User: The target is a PIN domain nuclease from Capnocytophaga, possibly just one domain of the protein. Where does this 65-residue minibinder sit on it?

Target: MIVIADSNIFFGSLIAPNGELASILKDKNMQFMAPDYIIEEVKDHLDTIKKKRKKDKTNRQILADLALLLKNITVVPLEDLSNKNIQKAFSIVKDIDEDDYPFIAMHLQYKHKIWSRDEDLIEGLTQKGYGHFFTSTEELKKHLYKKKK

Starting binder: MTVEEAKELLDEHFDDPDSSDYQEKILLYILKEALDDDDDDEDSDATKELREFVERREEELRRRR

Backbone model:
């Protein structure tokens, strides 16, 4: 099962490196993809992540943890996404949050579901008939539970 | 992070050399950004060793083109 992880999954995992999101993201029974875009998103939000972490509140440690997360995640450069899929993704999402277009474009191109905790994004796309783009933390946990049996 | 940990992070397990090269490029970029961050002004022997290792791996990656 291959899943696209959005920026908020990375933010939550970096805020709580021993939390549930980080545990799922690191699980060897999952295969995750992310656009290289998330690296700049993390760099742009370092102050927010640093304020919310309980330990090791430095940019250096946050970036080291990001490298550890990405070790086993397939990172896709934005230039690998077709212009057609980028344009369609931007059109779909720009009135909700245009910064989320890379994740939508990855779904359009690779057909894998997006793991997101951004309720505004999910609700907005669901109202447009695109709710099927997404998977939830609970669906992933059910998948991992079955694999361990 | 130790040099041993960085080696494990940068070790490649995939058969696809193009995918592996990009993954290594990304990890090296992130580690370099982490080492160049001004928030931690610690320049310990371990930090210097890791910086030298990262720079060496960047040079090796450039030679594989």
């Amino acid at each position: 099962m291959i899943v696209i992880a959005d920026s908020n999954i990375f933010f939550g995992s970096l805020i709580a490196p021993n939390g549930e999101l980080a545990s799922i993201l690191k699980d060897k029974n999952m295969q995750f993809m992310a656009p290289d875009y998330i690296i700049e998103e993390v760099k742009d939000h370092l102050d927010t992540i640093k304020k919310k972490r309980k330990k090791d509140k430095t940019n250096r440690q946050i970036l080291a943890d990001l490298a550890l997360l990405l070790k086993n995640i397939t990172v896709v450069p934005l230039e690998d996404l077709s212009n057609k899929n980028i344009q369609k993704a931007f059109s779909i999402v720009k009135d909700i949050d245009e910064d989320d277009y890379p994740f939508i474009a990855m779904h359009l191109q690779y057909k894998h579901k997006i793991w997101s905790r951004d309720e505004d994004l999910i609700e907005g796309l669901t109202q447009k008939g695109y709710g099927h783009f997404f998977t939830s933390t609970e669906e992933l946990k059910k998948h991992l539970y079955k694999k361990k049996k | 992070m130790t040099v041993e940990e960085a080696k494990e992070l940068l070790d490649e397990h995939f058969d696809d050399p193009d995918s592996s090269d990009y993954q290594e490029k990304i990890l090296l970029y992130i580690l370099k950004e982490a080492l160049d961050d001004d928030d931690d002004d610690e320049d310990s022997d371990a930090t210097k060793e890791l910086r030298e290792f990262v720079e060496r791996r960047e040079e090796e990656l450039r030679r594989r083109r």

Model: It covers a mostly helical surface. The binder's second helix lies across the target's Ile39, Leu63, Ala67 and Leu70, its first helix reaches target Leu68, and an acidic loop meets target Lys50, Asn59 and Arg60. All structures and binding effects here are computed, not measured.

User: What would you expect S19L, L27I and E33I to do to binding?

Model: Probably little, so the starting binder remains the working design. Ile33 trades a salt bridge with target Lys43 for nonpolar contact with target Leu63. Ile27 only grazes the target's Ala67 and Lys71, where leucine nestled, and Leu19 just brushes target Val75. Gains and losses may cancel.

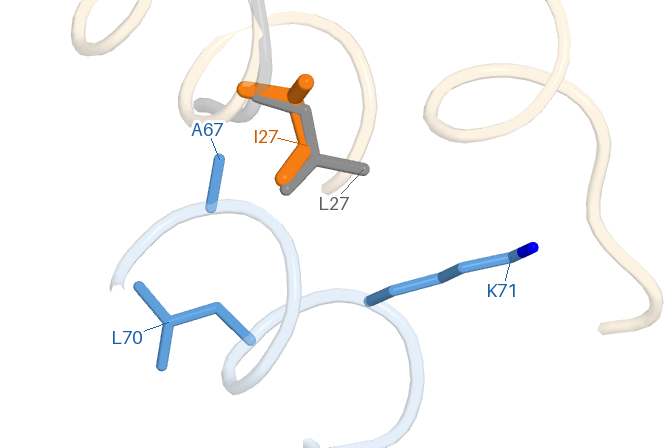
L27I beside target Ala67, Leu70 and Lys71, with the old side chain gray, the new one orange and target residues blue. Throughout, dashed lines are the polar contacts of just the one model drawn; the text counts only contacts that most of the models share.

User: Do Y22L, L27K and I30L improve recognition of the target?

Model: No, predicted recognition worsens sharply, and no reliable pose emerges. Leucine cannot keep Tyr22's hydrogen bond to target Asp36, lysine brings charge toward target Ala67 and Leu70, and Leu30 reshapes a side chain seated among target Ile39, Leu63, Leu66 and Ala67. Any of these could be responsible.

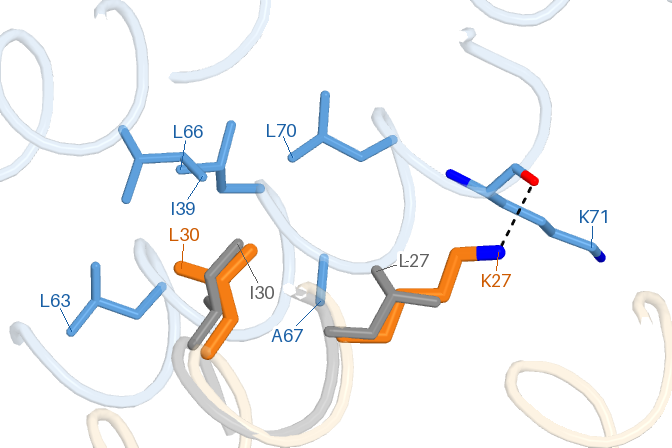
I30L and L27K near target Ile39, Leu63, Leu66, Ala67, Leu70 and Lys71.

User: Do L9H, Y22L and E33P strengthen binding?

Model: No, predicted binding gets much weaker, with the placement uncertain. Tyr22's ring, which rests on target Val75 and Pro77, is again removed. Histidine makes Leu9's contact with target Ala67 and Leu68 more polar, and proline may distort the second helix.

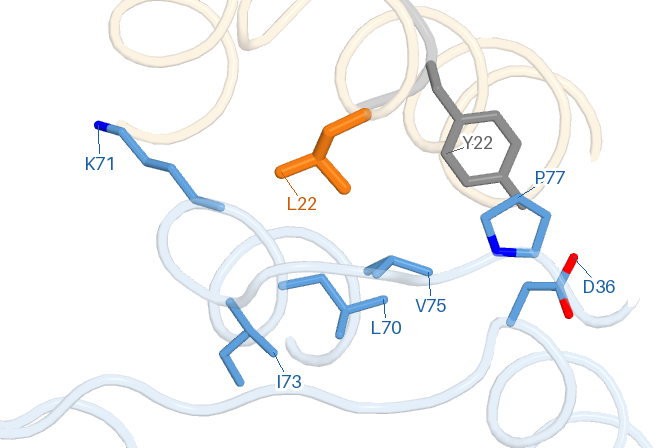
Y22L, overlaid on the earlier pose, near target Asp36, Val75 and Pro77.

User: Does the variant with L9F and D38P show enhanced affinity over the working design?

Model: No, predicted affinity is diminished. Phe9 meets the target's Ala67, Leu68 and Lys71 just as leucine does, and neither residue at binder position 38 holds a steady contact. Binder Leu27 loses target Lys71, but the contacts say little about the cause.

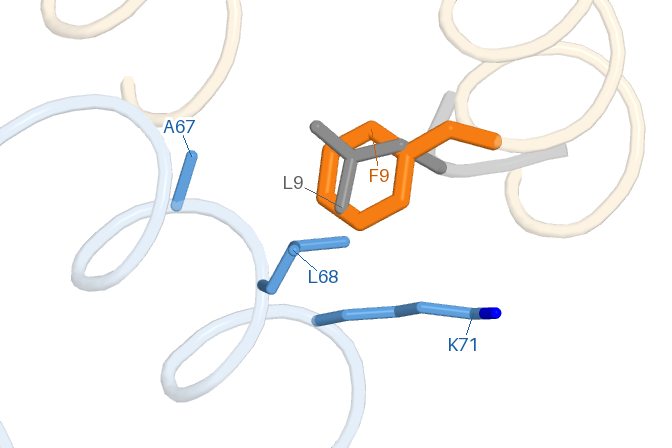
L9F beside target Ala67, Leu68 and Lys71.

User: Choose one label for L31Y with T47D: beneficial, detrimental or neutral.

Model: Detrimental, by prediction, and without a dependable pose. Leu31 rests against target Ala67, where a bulky tyrosine may not fit. Thr47 only skims target Arg60, so there is less contact to lose there.

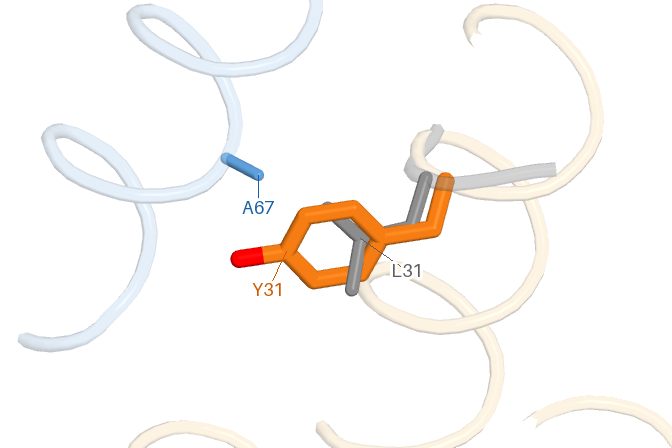
L31Y beside target Ala67.

User: What would you expect from Q23D and T47E?

Model: Probably much weaker binding, with no settled pose. Gln23 hydrogen-bonds to the target backbone at Leu70 and Ile73. Aspartate is shorter and lacks the amide's hydrogen donor, a plausible problem, although the added charge at binder position 47 could also contribute.

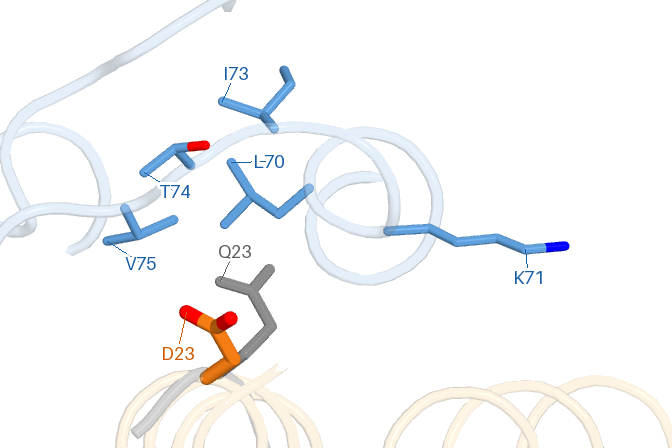
Q23D near target Leu70, Lys71 and Ile73.

User: Is recognition improved by Q23Y, A34E and R51Q?

Model: No, it is predicted to be far worse, and the binder cannot be placed reliably. Tyrosine replaces Gln23's backbone-binding amide with a large ring, while glutamate may crowd Ala34's spot against target Arg60 and Leu63. Binder Arg51 has no lasting contact to give up.

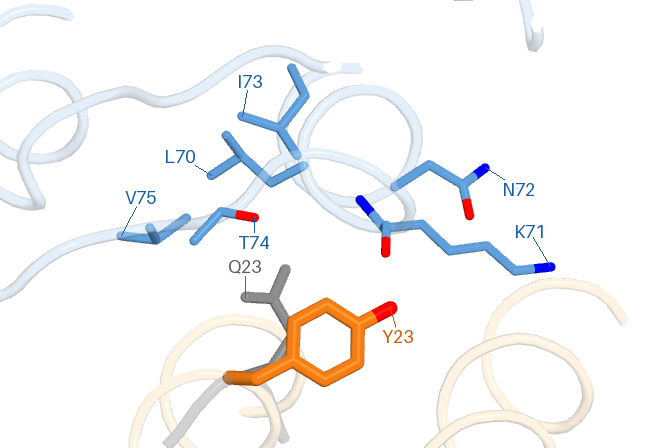
Q23Y, overlaid on the earlier pose, near target Leu70, Lys71 and Ile73.

User: Do L9E, I26R and L35W strengthen binding?

Model: No, modelled binding weakens greatly, leaving no trustworthy pose. Charges replace Leu9, beside target Ala67 and Leu68, and Ile26, beside target Ile39 and Val75. Burying charge on such nonpolar surfaces is usually costly. Tryptophan also adds bulk where Leu35's backbone bonds to target Arg60.

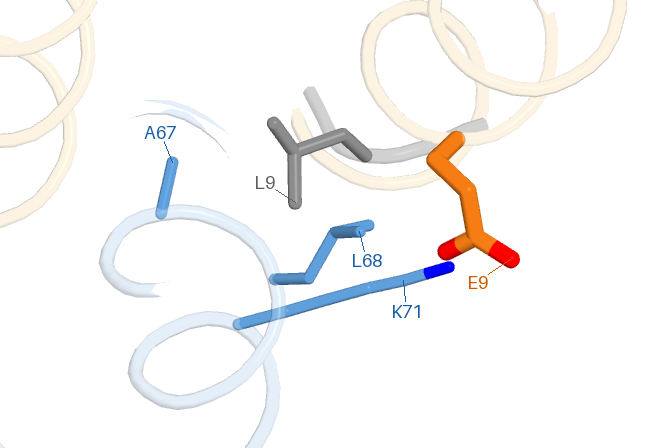
L9E, overlaid on the earlier pose, near target Ala67, Leu68 and Lys71.

User: Do I30M and E33S enhance affinity?

Model: No, computed affinity is greatly diminished, and the pose is unresolved. Flexible methionine may fit the hydrophobic patch around target Leu63 less snugly than Ile30. Serine gives up Glu33's salt bridge to target Lys43 without offering the nonpolar contact that isoleucine does.

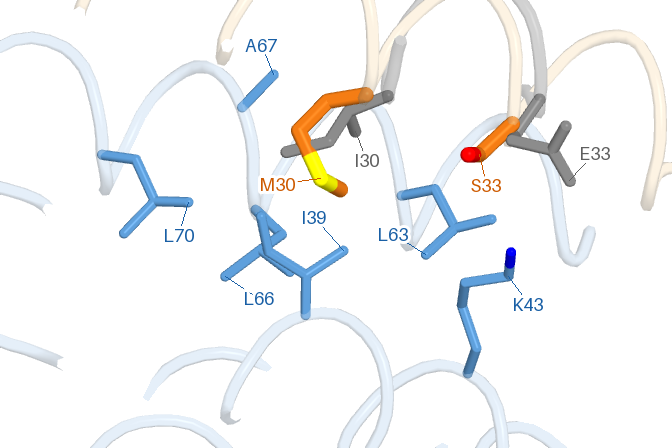
I30M and E33S near target Ile39, Lys43, Leu63 and Leu66.

User: Which label fits Q23F with D37N: beneficial, detrimental or neutral?

Model: Detrimental in the prediction, with no clear placement. Phenylalanine cannot make Gln23's hydrogen bonds to the target backbone. Asparagine is the gentler change, retaining Asp37's size and hydrogen-bonding ability near target Asn59.

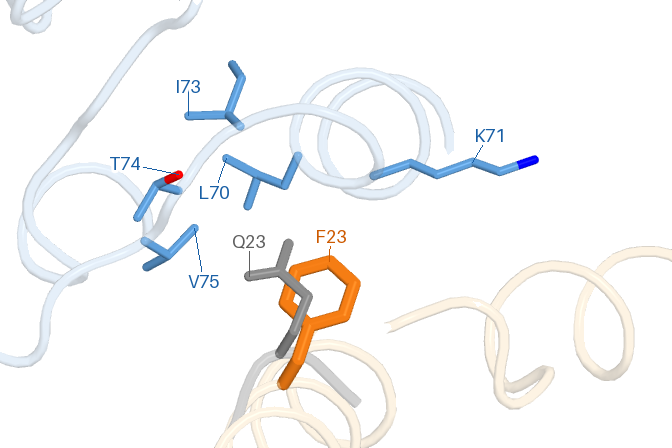
Q23F near target Leu70, Lys71 and Ile73.

User: What would you expect Q23M, L31A and D39T to do?

Model: Probably weaken binding a great deal, and no convincing pose appears. Methionine has glutamine's reach but not its amide. Alanine shrinks the side chain facing target Ala67, and threonine removes the charge pairing binder Asp39 with target Lys50. These effects cannot be separated.

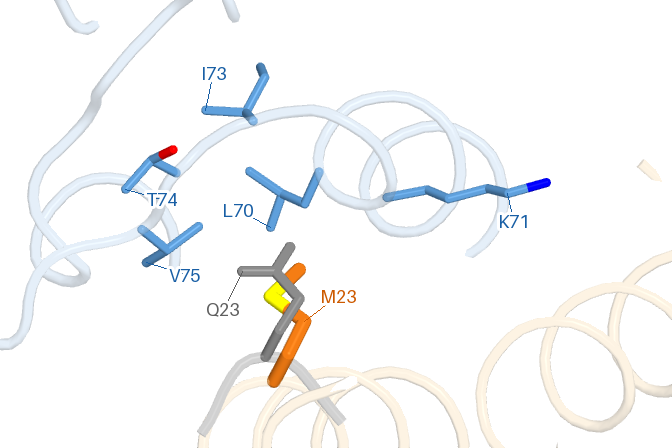
Q23M near target Leu70, Lys71 and Ile73.

User: Do L35V and T47D improve recognition?

Model: No, predicted recognition is about the same, so the working design stays. Asp47 gains a salt bridge to target Arg60, but binder positions 34 and 35 lose their backbone bonds to it, and binder Asp39 loses its bridge to target Lys50. Since T47D is tolerated here, L31Y looks the likelier culprit in their earlier pairing.

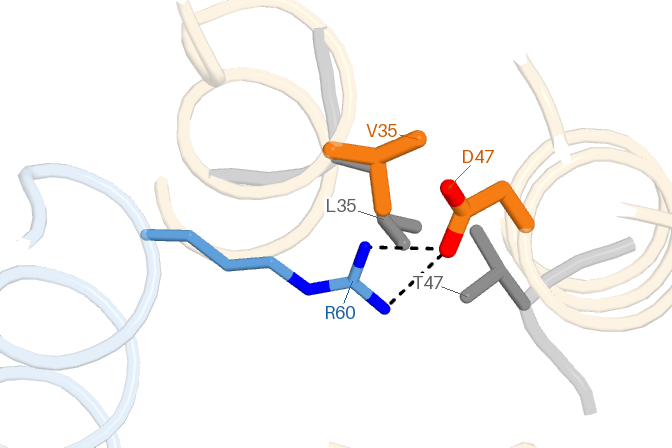
T47D and L35V near target Arg60.

User: Do A34E, L35K and D37E strengthen binding?

Model: No, predicted binding is far weaker, with the pose in doubt. Glutamate again replaces the small Ala34 beside target Leu63, lysine may repel target Arg60, and Glu37 lengthens a side chain that bonds to target Asn59. Nearby opposite charges evidently do not guarantee a fit.

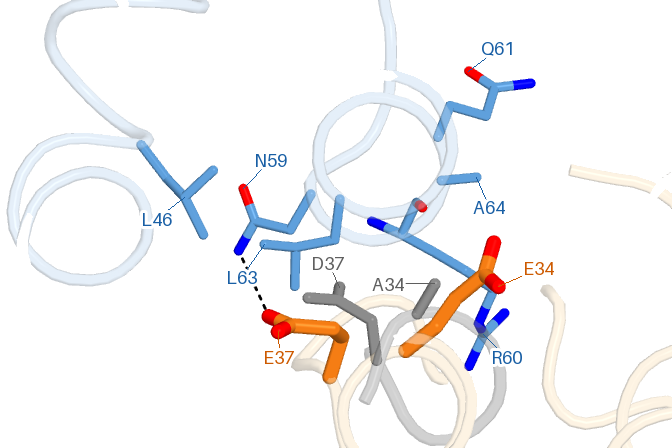
A34E and D37E near target Asn59, Arg60 and Leu63.

User: Does the variant with A6L, L27I and E33I show enhanced affinity?

Model: Yes, predicted affinity is greatly enhanced, and this becomes the working design. Leu6 reaches target Leu68, which alanine does not steadily contact. Ile27 sits against target Ala67 and Leu70, and Ile33 against target Lys43 and Leu63, though binder Tyr22 loses its bond to target Asp36. The same isoleucines are neutral alongside S19L, which points to Leu6's added hydrophobic contact, though the absence of S19L may also matter.

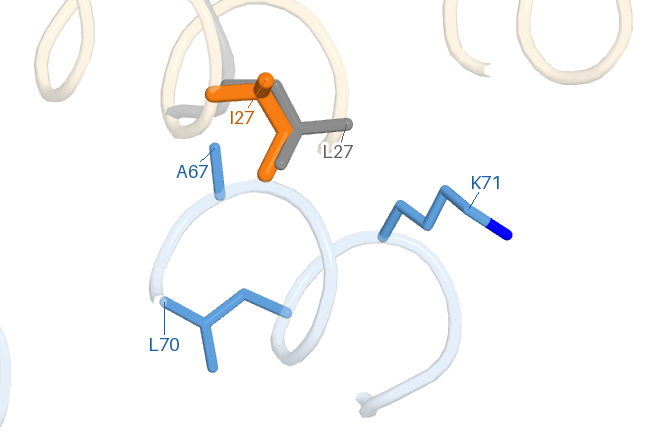
L27I beside target Ala67, Leu70 and Lys71.

User: Are I26S and D37N beneficial, detrimental or neutral?

Model: Beneficial, as predicted, and both join the working design. Ser26 keeps contact with target Val75 but leaves target Ile39, while Asn37 meets target Asn59 through a backbone hydrogen bond. Binder Tyr22 regains target Asp36 and Val75, and binder Gln23 adds a bond to target Lys71's backbone. The smaller serine may let these neighbors settle, but neither change is tested alone.

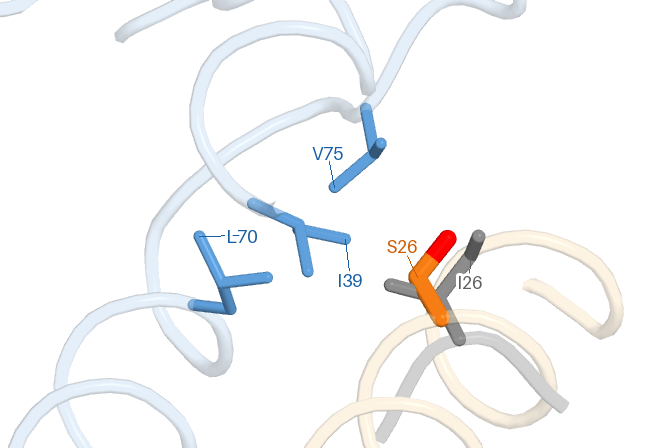
I26S near target Ile39, Leu70 and Val75.

User: What would you expect from L9F, E24I and E42D?

Model: Probably much weaker binding. Phe9 spreads over target Ala67, Leu68 and Lys71, but binder Leu6 and Leu10 lose target Leu68, suggesting that the ring displaces them. The shorter Asp42 gives up glutamate's hydrogen bond to target Thr58 and salt bridge to target Arg60. Binder position 24 has no steady contact either way.

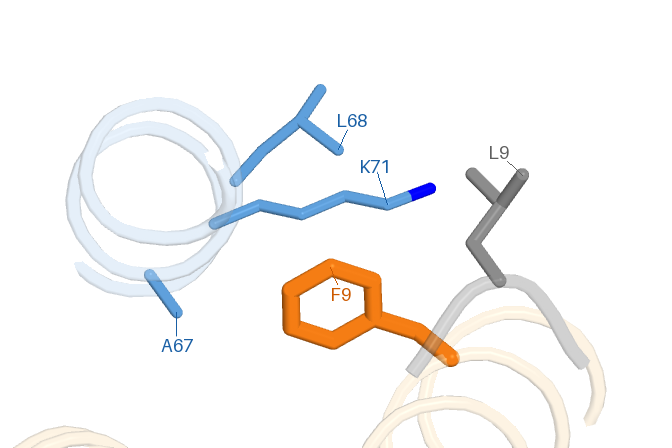
L9F beside target Ala67, Leu68 and Lys71.

User: Do L9F and E42D alone improve recognition?

Model: No, predicted recognition again worsens sharply, so the drop does not require E24I. Binder Leu6 and Leu10 lose the same contacts, and Asp42 has no stable hold on the target. Either remaining change could be responsible.

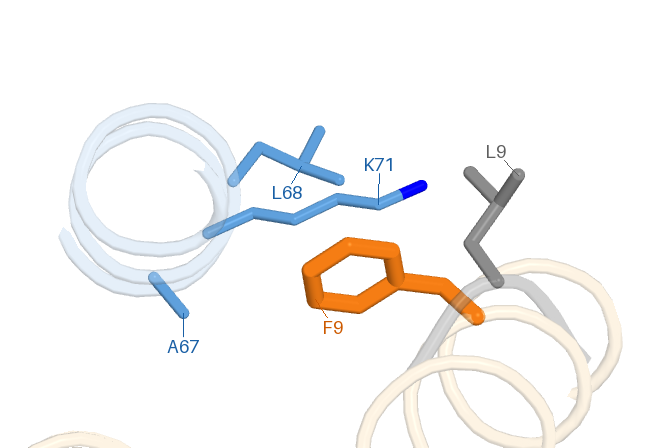
L9F near target Ala67, Leu68 and Lys71.

User: Which design is best overall?

Model: The one carrying A6L, I26S, L27I, E33I and D37N. It is predicted to bind far better than the start, with a confidently modelled interface.

Final binder: MTVEELKELLDEHFDDPDSSDYQEKSILYILKIALDNDDDDEDSDATKELREFVERREEELRRRR

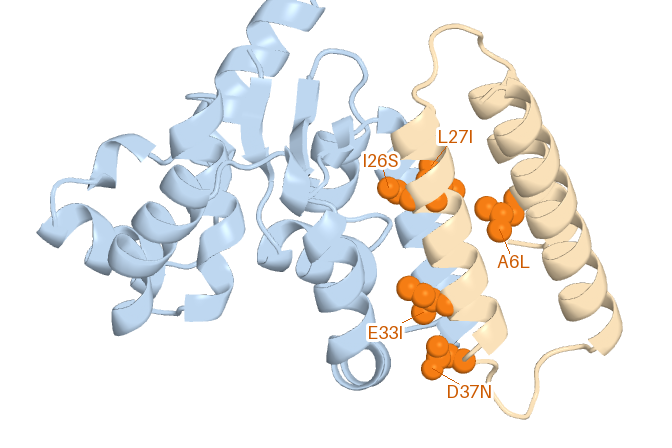
The final complex, with the target pale blue, the binder pale orange and side chains that differ from the start as orange spheres.

User: What does this target want from a binder?

Model: The predictions favor aliphatic side chains over its hydrophobic face: binder Leu6, Leu9 and Leu10 around target Leu68, and binder Ile27, Ile30, Ile33 and a small Ala34 along target Leu63, Ala67 and Leu70. Binder position 26 accommodates a small serine.

They also favor precise polar partners at the edges: binder Tyr22 for target Asp36, and binder Gln23 for the target backbone at Leu70, Lys71 and Ile73. In the binder's loop, Asn37 meets target Asn59, Asp39 pairs with target Lys50, and Asp38 and Glu42 pair with target Arg60.

They disfavor replacing binder Tyr22, Gln23 or Ile30, putting charge at binder positions 9, 26, 27 or 34, placing aromatic rings at 9 or 31, and shortening Glu42. Each of these changes comes with others, so the warnings are inferences, best supported where the same position recurs in weaker variants.